A serine at the tip of a helix, just after three consecutive glycines, is the most distinctive residue of this site on a phosphopantetheine-binding protein from Burkholderia. All structures and binding effects described here are inferred by computation, not measured.

Target sequence: MQTTRALVKRLFSEALGVEHVAADADFFVLGGGSLAAAVLVTKVEQACGIEVSLLDFMNHSTVDGFAAVVEQRLSNVA

Starting design, an 81-residue minibinder: MLSRRERRREIDERKERLGRRLDALLEIVREAERRGISPAAAFRERGFTDEEIRELLERFDQELPELFAAYKELEREERDD

Predicted structure:
Amino acid sequence: MQTTRALVKRLFSEALGVEHVAADADFFVLGGGSLAAAVLVTKVEQACGIEVSLLDFMNHSTVDGFAAVVEQRLSNVA
Amino acid sequence: MLSRRERRREIDERKERLGRRLDALLEIVREAERRGISPAAAFRERGFTDEEIRELLERFDQELPELFAAYKELEREERDD
Repeated sequence: MQTTRALVKRLFSEALGVEHVAADADFFVLGGGSLAAAVLVTKVEQACGIEVSLLDFMNHSTVDGFAAVVEQRLSNVA
Repeated sequence: MLSRRERRREIDERKERLGRRLDALLEIVREAERRGISPAAAFRERGFTDEEIRELLERFDQELPELFAAYKELEREERDD
């Protein structure tokens, strides 16, 4: 969770163009768009070696929410 | 005169349909990341004009906030019950 959360938080900050993102802040409420979301998802996929969808991200679009999804998928790969 | 459960189901179906439409966007971006090129370059290789790319993204960017707002309203109503 710690490493995944840090990765997701960094990617939120990069996609939104802000220096700080609260763990419970919603990507789309902060002004994130569809292309930025797609880029974020693919960067997570590449960094973690998993497959996630935009629907997965839409369902859990906070830093903590998406980090939990990623951790669950990492457990399933093992 | 849809119930709250029926409205949630309808919104879930809209999300599923939107997700399937976004699959093509995601695949193009996945290709760009694998190749180390920009998403715009990957779109152009597939024959998209700059205007077509802009219009596609604008359409998704309108639909996503509307969907999110619908879920947020349902959550608010559930809490107020």

That serine is the target's Ser34. The binder has three helices and faces the site mainly with the first and third. Every variant is made by swapping residues in the incumbent, the best design so far, and is then compared with it.

## Variant 1

Lys15→Arg + Asp23→Lys + Phe68→Tyr is expected to make a poorer binder than the starting design, which stays the incumbent. Originally, Lys15 in helix 1 rests on the target's Leu55, Phe68 in helix 3 meets target Asp26, and Asp23 has no stable partner. The variant cannot be placed reliably on the target, so the effects of the larger cation, reversed charge and added hydroxyl cannot be separated.

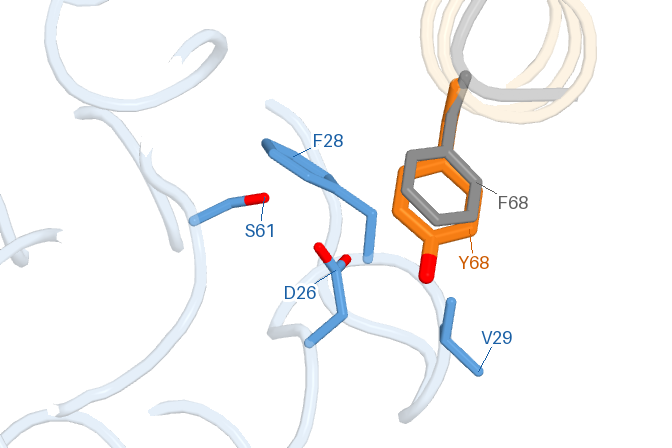
Phe68→Tyr, overlaid on the earlier pose, near target Asp26, Phe28 and Val29, with the old side chain gray, the new one orange and target residues blue. These views use one predicted model apiece and draw its polar contacts as dashes; the discussion ignores those that don't recur across predictions.

## Variant 2

After Ser38→Asp, predicted affinity improves, and the swap is carried forward. Neither side chain makes a lasting target contact from this binder loop. Elsewhere, binder Leu22 gains target Met58, while binder Val29 and Glu33 lose their packing against target Thr42 and Lys43, respectively. These shifts do not clearly explain the gain.

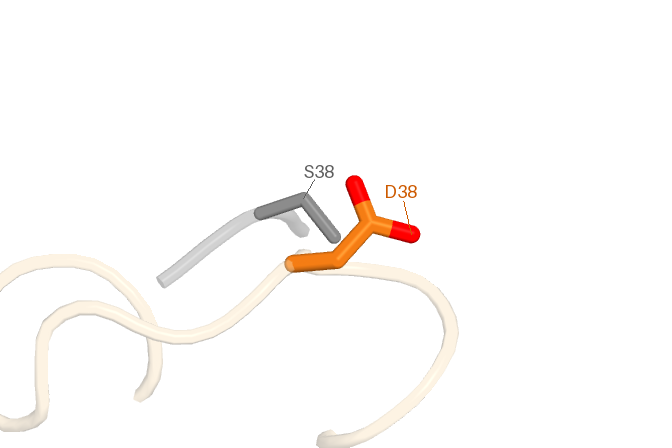
Ser38→Asp, with no target residue close enough to draw.

## Variant 3

Introducing Leu18→Ile + Asp23→Tyr + Glu33→Tyr sharply decreases predicted affinity. In the incumbent's first helix, Leu18 touches target Met58, Asp23 hydrogen-bonds to the backbone of target Leu54, and Glu33 lies against target Thr42 and Gln46. No dependable binding mode emerges for the variant. Replacing two carboxylates with bulky rings may disrupt these contacts, though the isoleucine could also contribute.

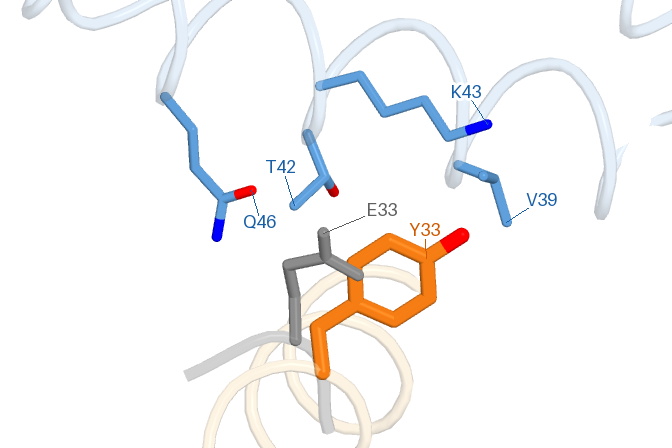
Glu33→Tyr beside target Val39, Thr42, Lys43 and Gln46.

## Variant 4

Lys15→Ser is predicted to reduce affinity relative to the incumbent. The long lysine packs against target Leu55 and hydrogen-bonds to target Asn59, whereas serine only grazes Leu55. Binder Leu22 and Leu26 also lose target Met58 and Leu54, respectively. A new salt bridge from binder Glu33 to target Lys43 apparently cannot compensate, suggesting that position 15 needs reach.

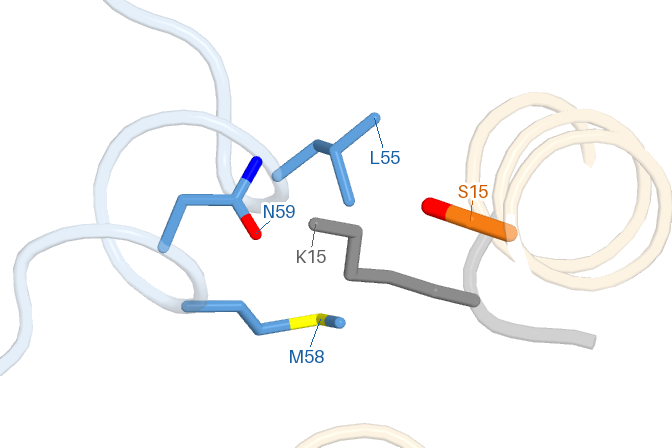
Lys15→Ser beside target Leu55, Met58 and Asn59.

## Variant 5

Glu10→Ile + Gly19→Ala, both in helix 1, is computed to be about equivalent to the incumbent and is not kept. Position 10 stays clear of the target. Gly19 only brushes target Leu55 and Met58, while alanine's methyl group settles against Leu55. Binder Glu33 gains packing with target Lys43, but binder Leu22 loses target Met58 and binder Leu26 loses target Ser53, so the changes may cancel.

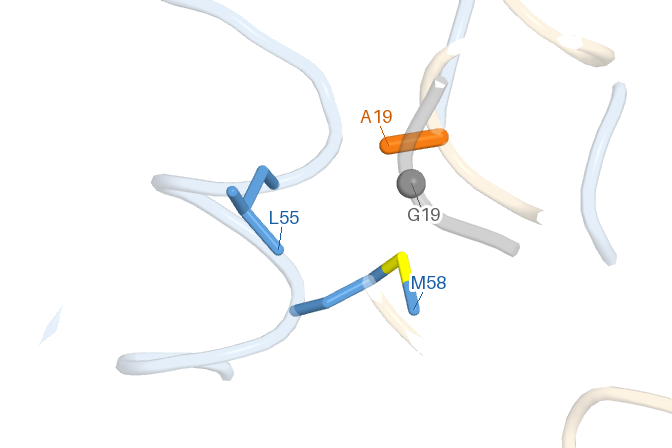
Gly19→Ala beside target Leu55 and Met58.

## Variant 6

Given Leu57→Met + Asp61→Gln + Lys72→Met, the binder is predicted to bind far worse. In the incumbent's third helix, Leu57 contacts target Leu35, Lys72 has no regular partner, and Asp61 hydrogen-bonds to both the backbone and side chain of target Ser34. The variant's placement is uncertain. Glutamine is longer and neutral, so it may miss those bonds, but it is not tested alone.

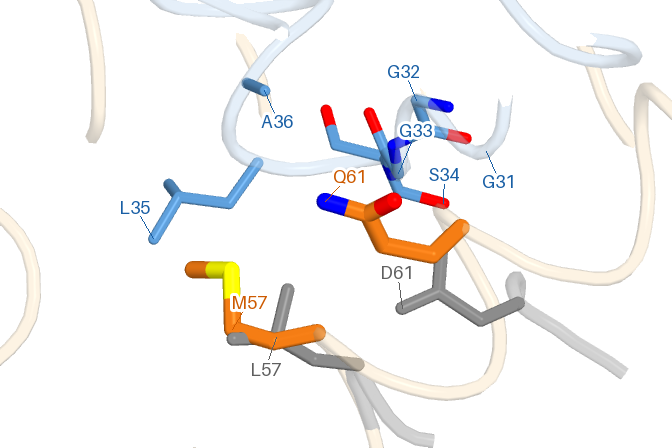
Asp61→Gln and Leu57→Met, overlaid on the earlier pose, near target Gly33, Ser34 and Leu35.

## Variant 7

Leu22→Val + Asp23→Ala + Leu26→Ile is expected to give a much poorer binder than the incumbent. These swaps alter the middle of helix 1, where Leu22 covers target Leu54 and Met58, and Leu26 nestles among target Ala38, Val41, Ser53 and Leu54. The model finds no convincing complex. The β-branched replacements may fit less well and are less favorable in a helix, and alanine cannot make Asp23's hydrogen bond.

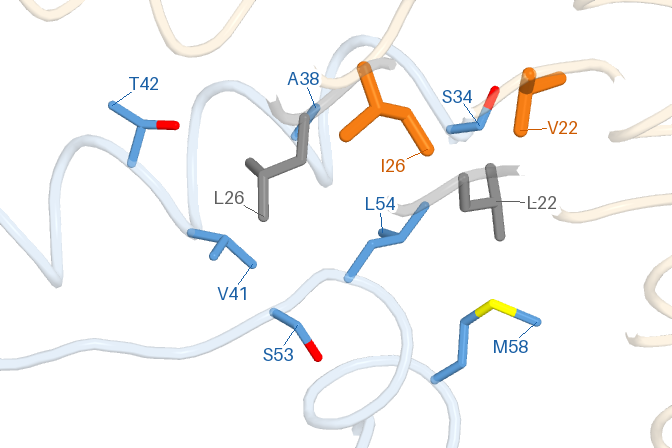
Leu26→Ile and Leu22→Val beside target Ala38, Val41, Leu54 and Met58.

## Variant 8

After Lys15→Ser + Leu26→Tyr + Leu57→Tyr, predicted affinity falls steeply, and no trustworthy pose remains. Ser15 alone brought a smaller loss, so the tyrosines probably add to the damage. A ring could crowd the target's Ala38 and Val41 at position 26, or its Leu35 at position 57.

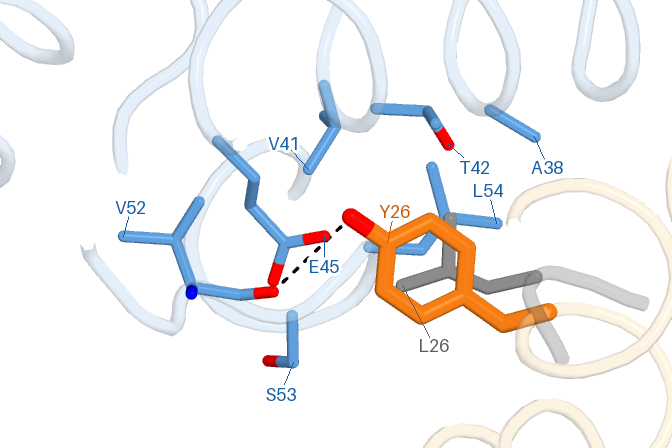
Leu26→Tyr among target Ala38, Val41, Ser53 and Leu54.

## Variant 9

Introducing Asp61→Ile greatly decreases predicted affinity. This one swap in helix 3 removes the carboxylate that bonds to target Ser34 and leaves the binder without a well-defined docking position. Backbone NH groups at the start of a helix lack their usual partners, which makes an aspartate a natural match. Isoleucine's side chain can satisfy neither the backbone nor the serine hydroxyl.

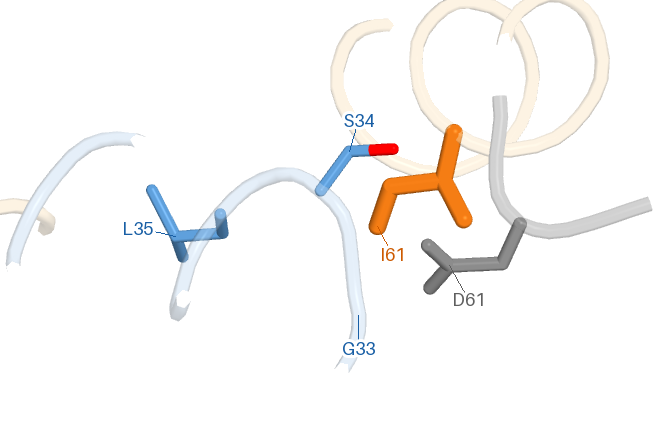
Asp61→Ile beside target Gly33, Ser34 and Leu35.

## Variant 10

Leu25→Asn + Arg30→Tyr is predicted to reduce affinity severely. In the incumbent's first helix, Leu25 lies against target Ser34 and Ala38, while Arg30 forms a salt bridge with target Glu45 and a hydrogen bond to the backbone of target Val52. The variant has no reliable pose. Losing either the nonpolar packing or the complementary charge could account for that.

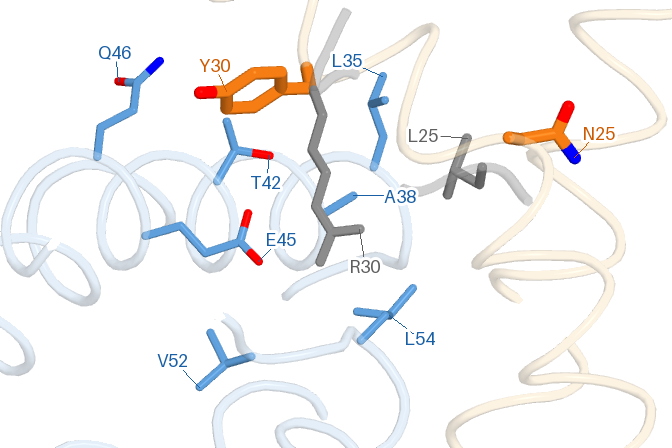
Arg30→Tyr and Leu25→Asn near target Ala38, Thr42, Glu45 and Val52.

## Variant 11

Arg5→Pro is computed to be roughly equivalent to the incumbent and is not adopted. Neither residue engages the target. Proline usually disrupts helices, but it is probably tolerated this close to the start of helix 1.

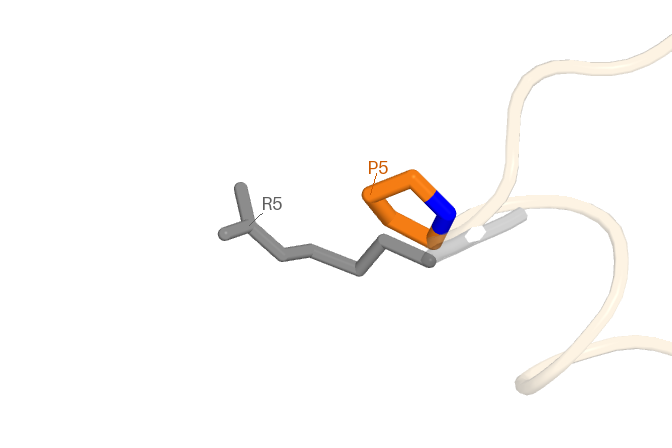
Arg5→Pro, with no target residue within drawing range.

## Variant 12

Given Leu22→Met + Leu57→Lys + Leu64→Ile, the binder is predicted to bind far better, and all three swaps enter the incumbent. Met22 keeps target Leu54 and trades target Met58 for Ser34. In helix 3, Ile64 makes the same trade while retaining target Phe28, and Lys57 gives up target Leu35 and only skims Ser34.

Binder Asp23 now packs against target Ser53 and Leu54 and adds a hydrogen bond to the Leu55 backbone. Binder Lys15 and Leu26 lose their packing with target Leu55 and Val41, respectively. Flexible methionine may let helix 1 seat better, but no single swap can be credited.

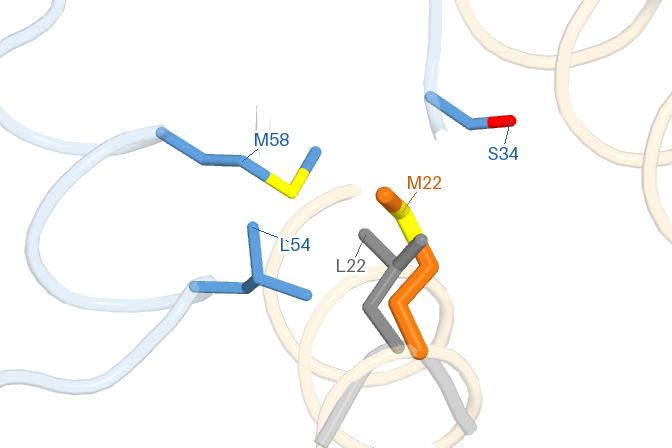
Leu22→Met beside target Ser34, Leu54 and Met58.

## Variant 13

Asp23→Lys is expected to make a far poorer binder than the new incumbent. The aspartate bonds to the backbone of target Leu54 and Leu55, and with lysine no credible complex is found. Those backbone groups presumably need a hydrogen-bond acceptor, which lysine's side chain cannot supply. This swap may also have contributed to the loss in variant 1.

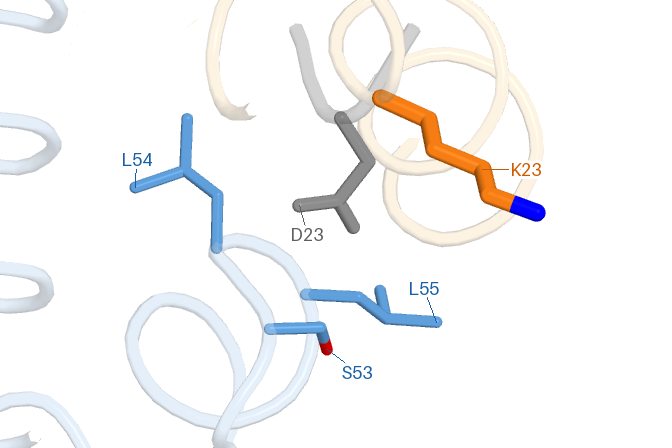
Asp23→Lys beside target Ser53, Leu54 and Leu55.

## Variant 14

After Lys15→Arg + Asp23→Lys + Glu33→Ala, predicted affinity is greatly reduced and the pose is unresolved. In the incumbent, Lys15 contacts target Met58 and Asn59, and Glu33 forms a salt bridge with target Lys43 that alanine cannot make. Lys23 alone already causes a large loss, so little can be learned about the other swaps.

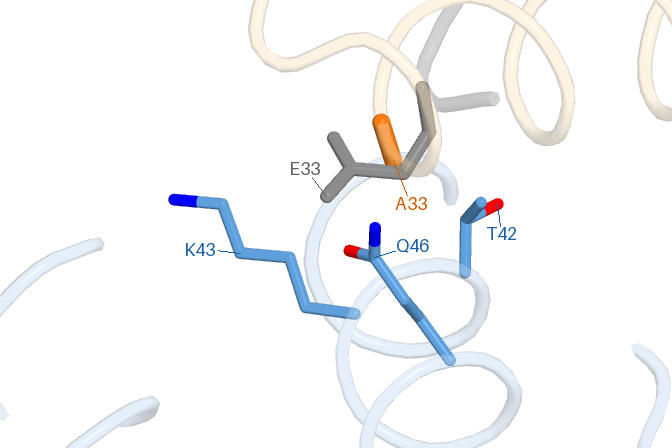
Glu33→Ala beside target Thr42, Lys43 and Gln46.

## Variant 15

Introducing Asp23→Met also decreases predicted affinity drastically, leaving no secure placement. Methionine is uncharged and might seem to suit the target's Leu54 and Leu55, but it cannot reproduce the carboxylate's bonds to their backbone. Together with the lysine result, this points to the missing aspartate as the problem, more than any added positive charge.

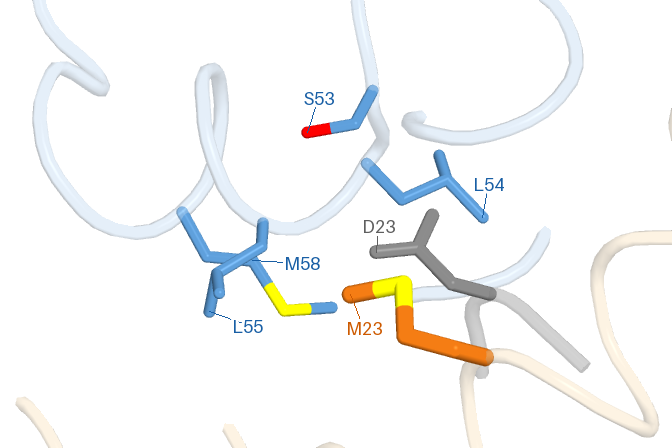
Asp23→Met beside target Ser53, Leu54, Leu55 and Met58.

## Variant 16

Glu16→Gln + Phe60→Ile is predicted to reduce affinity by a wide margin. In helix 1, Gln16 drops the glutamate's contact with target Leu55. In helix 3, Ile60 still meets target Ser34, as the phenylalanine did. Binder Met22 shifts from target Ser34 to Met58, and binder Asp23 loses its packing with target Ser53 and its bond to Leu54. The swaps may therefore act indirectly, by unseating helix 1.

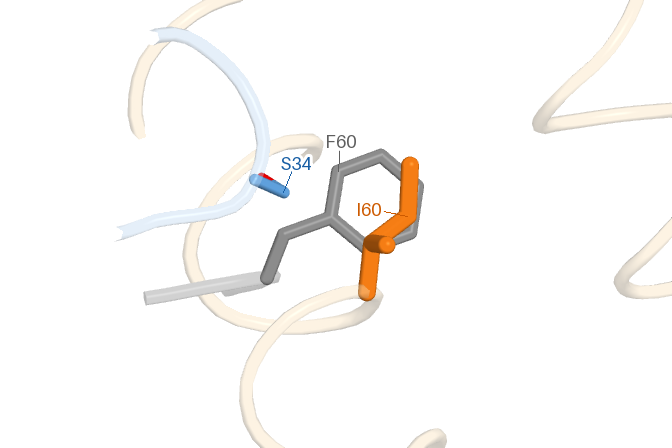
Phe60→Ile beside target Ser34.

## Variant 17

Phe60→Ile + Phe68→His is computed to be far worse than the incumbent. Ile60 keeps touching target Ser34, but His68 exchanges the phenylalanine's packing against target Asp26, Phe28 and Val29 for a hydrogen bond to the target's Met58 backbone. Binder Lys15 moves from target Met58 and Asn59 to Leu55, binder Leu26 regains target Val41, and Met22 again leaves Ser34 for Met58. That repeated shift hints that Phe60 supports the favorable arrangement, although Ile60 is never tested alone.

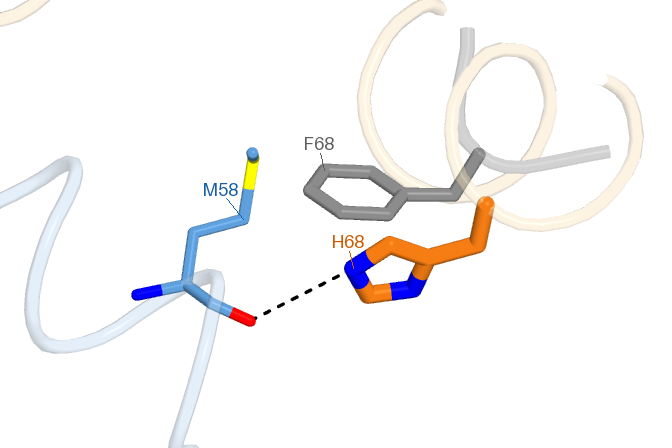
Phe68→His near target Met58, with the old binder overlaid on the new pose.

## Variant 18

Given Ala40→Ile + Ile64→Leu, the binder is predicted to bind better, and both swaps are kept. Ile40 in helix 2 just reaches target Leu35, where alanine had no steady contact. Leu64 restores the starting residue and touches target Phe28 and Ser34, as isoleucine did. Extra nonpolar bulk or leucine's greater helix preference may help, but the contacts change too little to say.

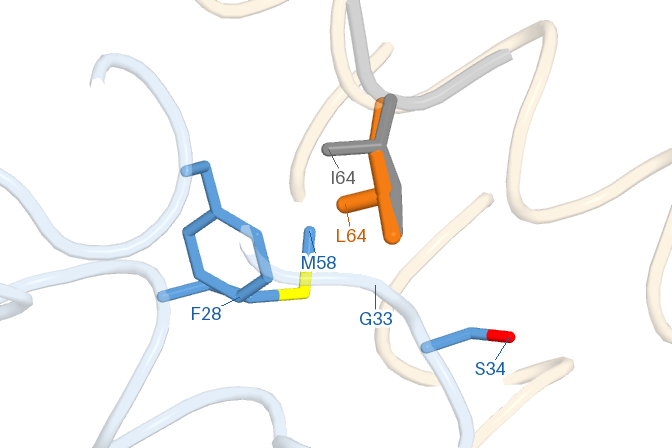
Ile64→Leu beside target Phe28, Gly33, Ser34 and Met58.

## What the target wants

Variant 18 is the best design overall, with a confidently modelled interface and far better predicted binding than the start. Its net changes are Leu22→Met + Ser38→Asp + Ala40→Ile + Leu57→Lys.

Final sequence: MLSRRERRREIDERKERLGRRMDALLEIVREAERRGIDPIAAFRERGFTDEEIRELKERFDQELPELFAAYKELEREERDD

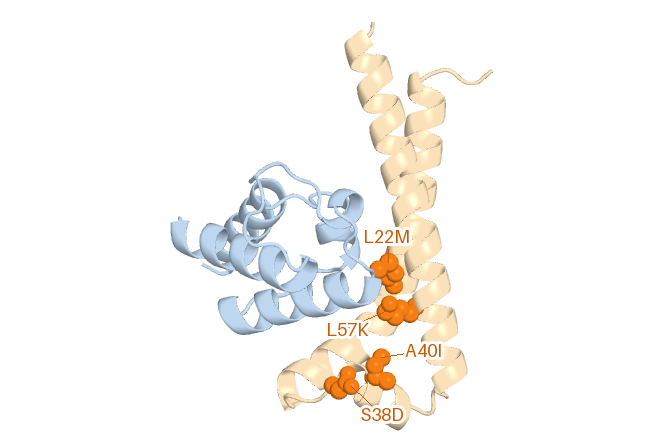
The final complex, with the target pale blue, the binder pale orange and the side chains that differ from the start as orange spheres.

The predictions most clearly favor two binder aspartates that bond to the target's backbone: Asp23 at Leu54 and Leu55, and Asp61 at Ser34. A long polar side chain at binder position 15, here lysine, reaches target Asn59.

Around these anchors, the favored designs use nonpolar packing, though the evidence comes from combined swaps. Binder Met22 and Leu26 cover target Leu54, binder Val29 meets target Ala38 and Val39, and binder Pro39 rests on target Leu35. Binder Phe60 lies against target Ser34, and binder Leu64 and Phe68 against target Phe28. Complementary charges complete the modelled interface, pairing binder Arg30 with target Glu45 and Glu51, and binder Glu33 with target Lys43.

The predictions argue against nonpolar replacements for either anchoring aspartate, lysine at position 23, and shortening Lys15 to serine. Less directly, they disfavor tyrosine at the contact positions tried in helix 1 and smaller side chains in place of Phe60 or Phe68.